The target is an SsgA family sporulation/cell division regulator from Nocardiopsis.

Target sequence: MVQNTPAQPITHHIVGMLIGPPDTLVTLALSYDAADPYTASLVFPATEGHPDGVVWDIDRGTLAQGLTRPAGDGDVRVAPHTRHGRNPRASRGIALDFFGPGQFARMVLNQTDLTRFLADTYEAVPSGTEPTRLDVDDTIARLLGAA

Starting minibinder: MTWEEVRELIERLAKLVDEYIDDEEMVDQVMEMFEELREELNPDQREHLDSAVEFLEDKIEEYRSR

Every structure and binding change described here is a computational prediction, and none has been observed in an experiment.

The first step changes the binder's third helix, with E to N at position 54 and F to I at position 55. Its predicted affinity is severely compromised. In the starting design, E54 forms a salt bridge with target R83, while F55 nestles among target residues including V15, M17, V108 and L109. The variant has no reliable bound structure. Losing a charge and shrinking a well-surrounded ring could both be costly, and the starting design remains the parent sequence.

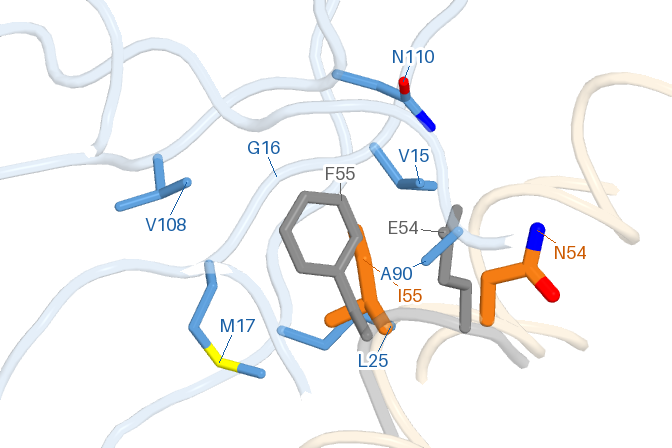
F to I at 55 and E to N at 54 near target V15, M17 and A90, with old side chains gray, new ones orange and target residues blue. Dashes in these pictures mark polar contacts in a single prediction; the text counts only contacts that most of the models share.

Let's talk about E to K at position 11, in the first helix, and E to K at position 61, in the third. Together they hurt predicted binding badly. Binder E11 hydrogen-bonds to target T27, and E61 makes a salt bridge with target R86. The model cannot place the variant with confidence, though a lysine facing an arginine would plausibly turn attraction into repulsion.

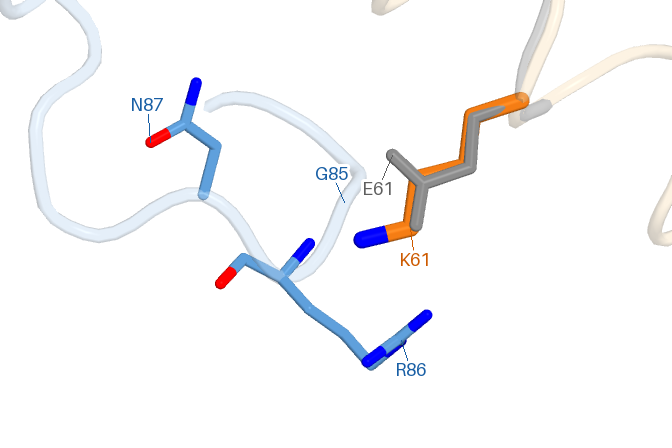
E to K at 61, overlaid on the parent's pose, beside target G85, R86 and N87.

When introduced into this binder, K to E at position 59 and E to T at position 61 impair predicted binding. K59 normally hydrogen-bonds to the backbone of target D23. Glutamate would bring a negative charge toward that aspartate, and threonine cannot keep the salt bridge to target R86. With no trustworthy pose, either explanation is only an inference.

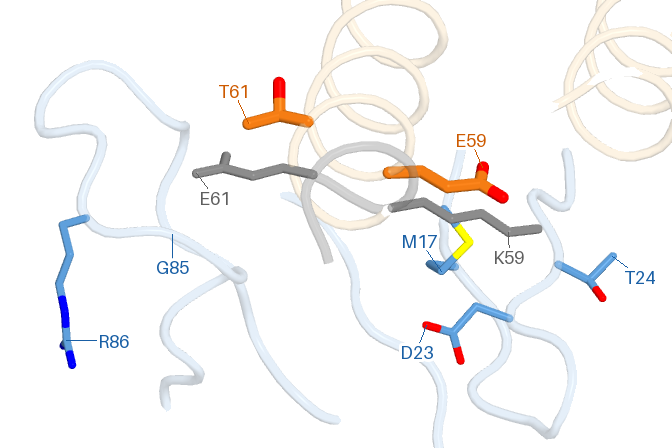
K to E at 59 and E to T at 61, with target M17, D23, G85 and R86.

The bottom line on D to E at position 58 and E to D at position 62 is improved predicted binding. The longer E58 keeps the salt bridge to target R83, lies against that residue and G85, and adds a hydrogen bond to the G85 backbone. The shorter D62 no longer sits close to the like charge of target D23, and only grazes H84. Either change could be responsible, and both enter the parent sequence.

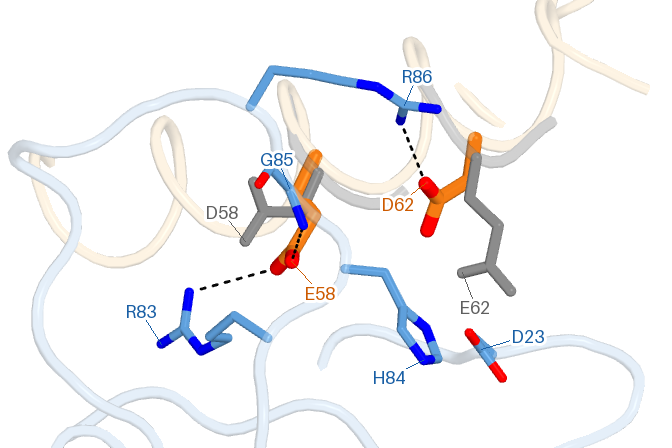
D to E at 58 and E to D at 62, with target D23 and R83 through R86.

For K to Y at position 59, predicted affinity falls steeply. In the updated parent sequence, this lysine rests against target M17 and still bonds to the D23 backbone. The variant yields no dependable pose, but this lone mutation suggests that a slender, positive side chain suits the spot better than a bulky ring.

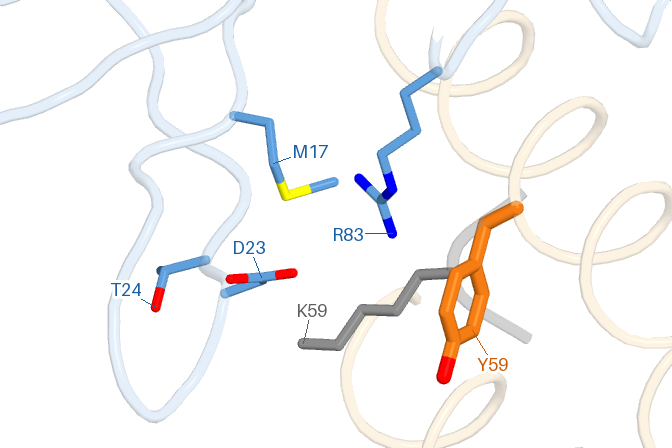
K to Y at 59, near target M17, D23, T24 and R83.

Now consider A to F at position 52 with E to D at position 61. The pair is predicted to do serious harm to binding. Binder A52 sits against target V15, where a phenyl ring may have no room, whereas E61 by now only brushes target G85 and R86. Crowding is a reasonable guess, but the modelled complex is too uncertain to confirm it.

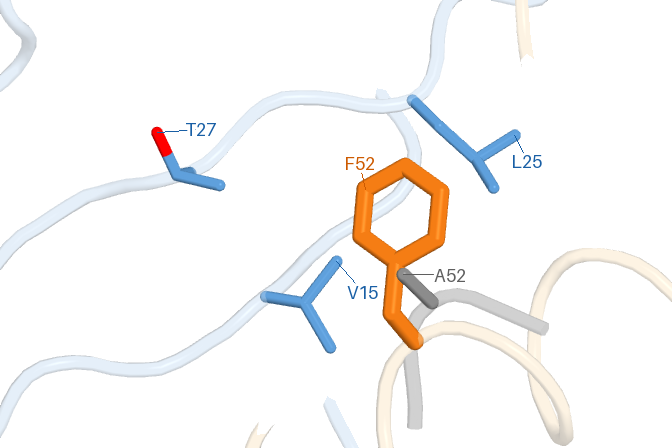
A to F at 52, beside target V15, L25 and T27.

Introducing W to D at position 3 and L to F at position 56 strongly impairs predicted binding. Binder W3 leans on target H13, and L56 on target L25. One mutation swaps a broad ring for a small charged group, while the other adds bulk at an existing hydrophobic contact. No convincing pose emerges to tell their effects apart.

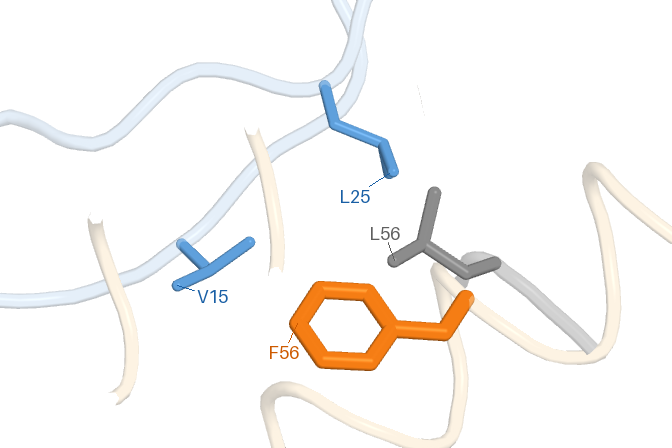
L to F at 56, next to target V15 and L25.

For I to F at position 10 plus S to H at position 51, the verdict is much poorer predicted binding. Like the isoleucine before it, F10 makes only glancing contact with the target. H51 gains a hydrogen bond to target D113 but gives up the serine's bond to N110. Elsewhere, binder E11 loses its bond to target T27, and F55 loses contact with N110. The larger side chains may be disturbing the fit around them.

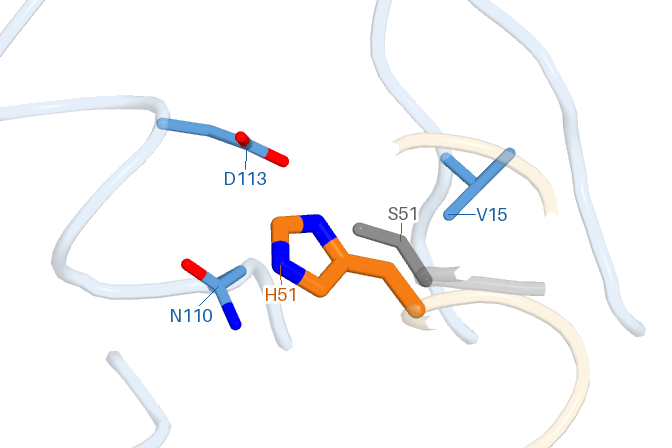
S to H at 51, with target V15, N110 and D113.

With H to T at position 48, in the third helix, predicted affinity is greatly improved. Threonine keeps the hydrogen bond to the backbone of target H13 and the contact with I14, while shedding the histidine's other contacts with H13 and V15. Binder A52 and F55 now reach target L25, and E61 settles against R86, although K59 leaves M17. The smaller residue probably lets the helix seat better on the target's strands. T48 joins the parent sequence.

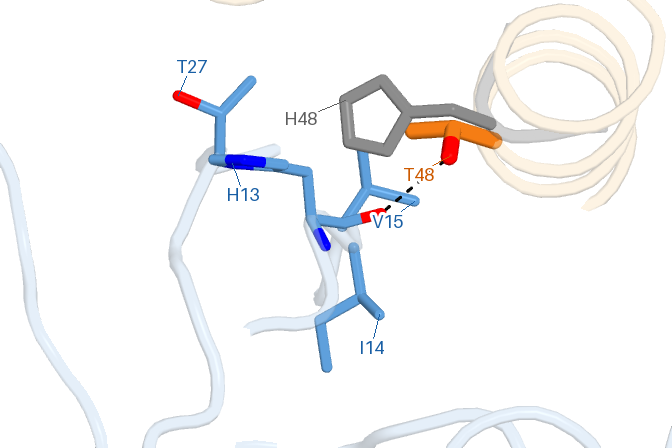
H to T at 48, with target H13, I14, V15 and T27.

Let's turn to S to L at position 51. It hurts predicted binding substantially. Leucine touches target N110 but cannot hydrogen-bond to it as serine does, and a regained salt bridge between binder E54 and target R83 does not make up the difference. Histidine also lost the N110 bond, so this position seems to call for a small polar side chain.

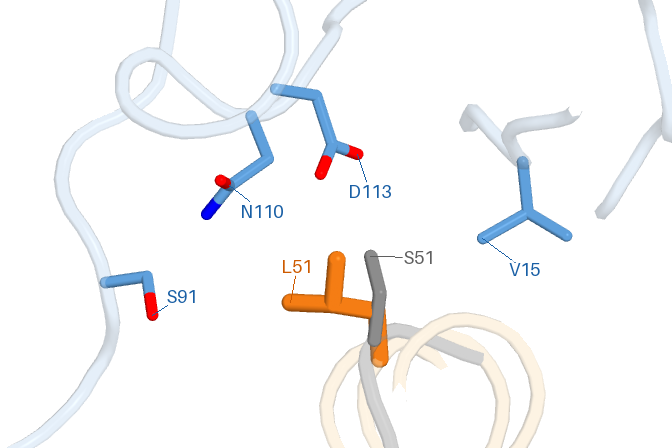
S to L at 51, with target V15, S91, N110 and D113.

When F to D at position 55 and L to Q at position 56 go into this binder, predicted binding is heavily impaired. F55 had been surrounded by target V15, G16, M17, L25, R83 and V108 through N110, with L56 lightly touching L25. Neither replacement holds a consistent contact, and the binder adopts a different pose. Polar groups appear to be a poor match for this largely hydrophobic patch.

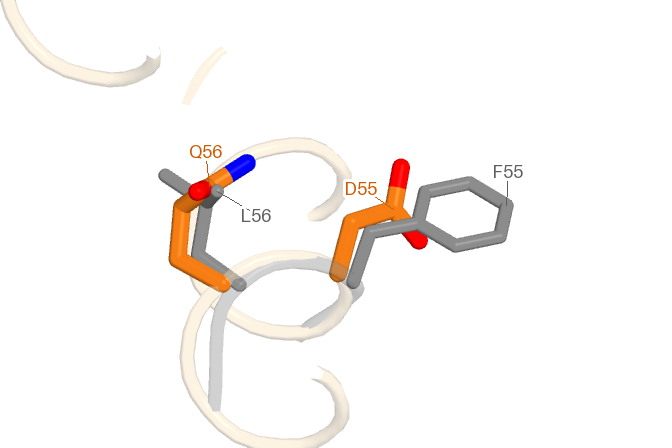
F to D at 55 and L to Q at 56, with the earlier binder overlaid on the new pose and no target residue near enough to draw.

The upshot of F to E at position 55 and E to N at position 58 is far weaker predicted binding. E55 only skims target V15, M17 and L25, and N58 gives up the R83 salt bridge for a faint contact with target A90. The binder shifts, separating its S51 from target N110, A52 from V15 and E61 from R86. Hydrophobic contact and charge pairing are lost together, so neither can take the blame alone.

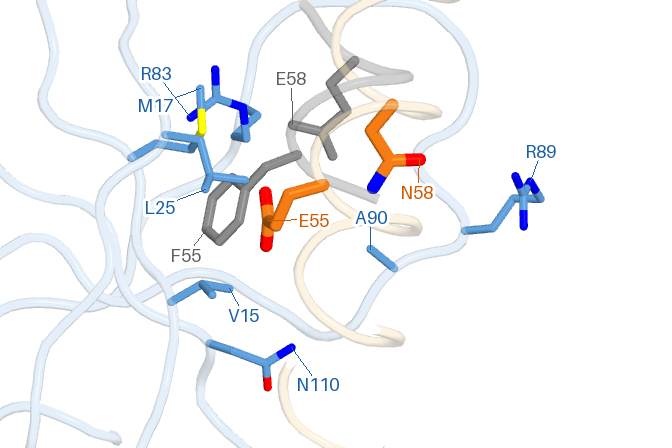
F to E at 55 and E to N at 58, with target V15, M17, L25, R83 and A90.

For F to K at position 55 with E to D at position 57, predicted affinity is deeply compromised. Binder E57 had only a marginal contact with target N87, making the lost ring the likelier cause, though no reliable pose is available. A positive charge at 55 seems no more welcome than a negative one.

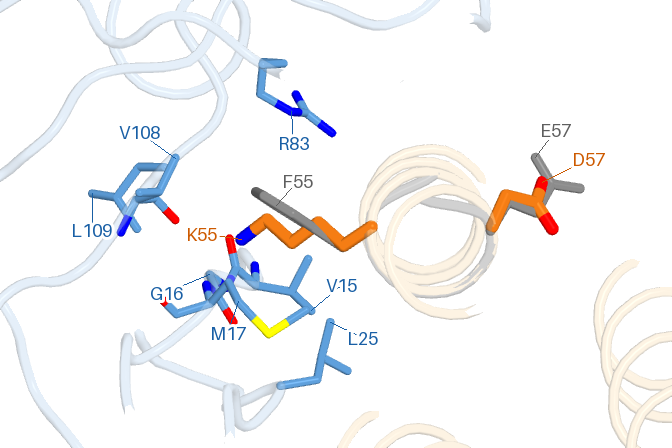
F to K at 55 and E to D at 57, overlaid on the parent's pose, with target V15, M17, L25, V108 and L109.

Next, take E to P at position 58 and E to Y at position 61. They do major damage to predicted binding. The salt bridge to target R83 and the hydrogen bond to the R86 backbone both vanish, leaving Y61 against target N87 and P58 just grazing it. Binder A52 and F55 also lose target L25. Proline, which lacks a backbone NH, may distort the helix as well.

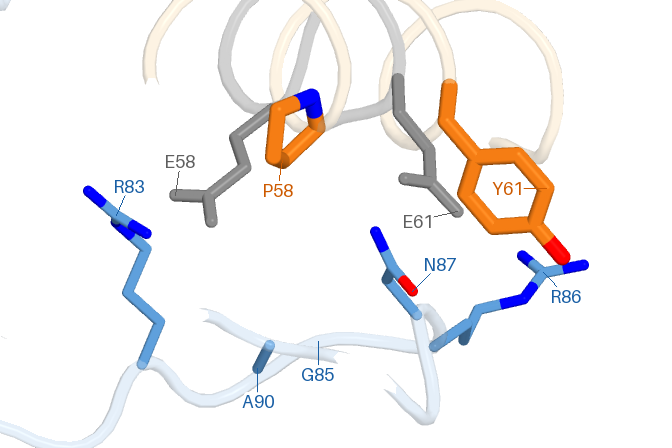
E to P at 58 and E to Y at 61, with target R83, G85, R86, N87 and A90.

Introduced together, R to F at position 7 and E to R at position 47 improve predicted binding. In the first helix, F7 trades the arginine's hydrogen bond to target H13 for a ring lying across H13, T27 and L28. In the third, R47 replaces a salt bridge to target R116 with a nearby like charge, and E61 slips off target R86. The ring's contacts may outweigh those apparent costs, but neither mutation is tested alone. Both are carried into the parent sequence.

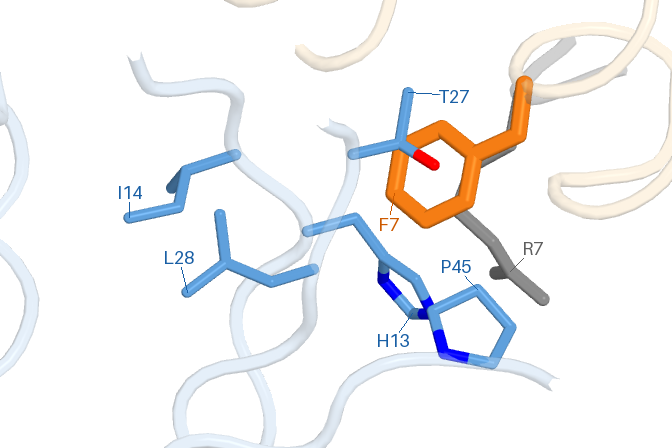
R to F at 7, with target H13, I14, T27, L28 and P45.

The bottom line on I to D at position 10 is much poorer predicted binding. The isoleucine lightly touches target V15, L25 and T27, whereas aspartate presses a charge against the nonpolar V15. Binder W3 gains a hydrogen bond to target H13, but T48 loses its bond to that residue's backbone and A52 loses V15. Even a light contact may need to stay hydrophobic.

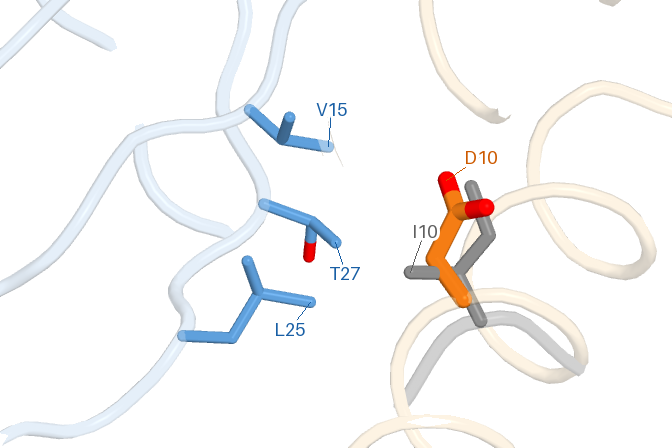
I to D at 10, with target V15, L25 and T27.

For E to V at position 11 and L to I at position 56, predicted affinity is essentially unaltered. V11 cannot hydrogen-bond to target T27, and I56 has a looser contact with target L25, while binder W3 picks up a hydrogen bond to target H13. These changes may be minor or may cancel out, and the parent sequence stays as it is.

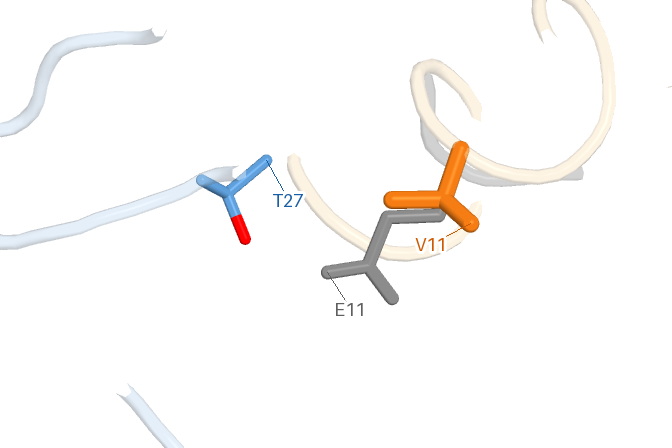
E to V at 11, beside target T27.

The best design carries F7, R47, T48, E58 and D62. It has a confidently modelled interface and is predicted to bind far better than the starting design.

Final sequence: MTWEEVFELIERLAKLVDEYIDDEEMVDQVMEMFEELREELNPDQRRTLDSAVEFLEEKIEDYRSR

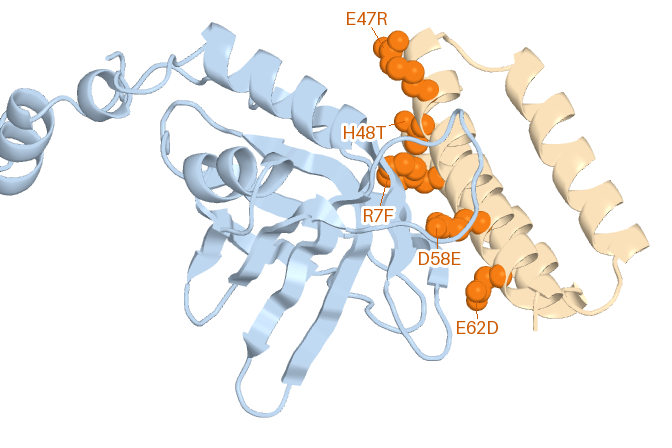
The final complex, with the target pale blue, the binder pale orange and the side chains that differ from the start as orange spheres.

So what does this target want? The predictions favor a third helix that sets F55 into the patch around target V15, M17, L25, V108 and L109. Every variant replacing that ring fares far worse, though each carries a second mutation. Nearby, they favor compact side chains: T48 bonding to the target H13 backbone, S51 bonding to N110, and A52 against V15 and L25. Position 56 accommodates leucine or isoleucine.

Farther along, the favored binder offers E58 to target R83 and K59 to the D23 backbone, with a short D62 that avoids the charge of D23. On the first helix, it lays W3 and F7 against target H13 and keeps isoleucine at 10, while the bond from E11 to target T27 looks dispensable, as does the salt bridge from position 47. The predictions argue against charge at 10 or 55, bulk at 48, 51 or 52, and giving up the acid at 58 or the lysine at 59.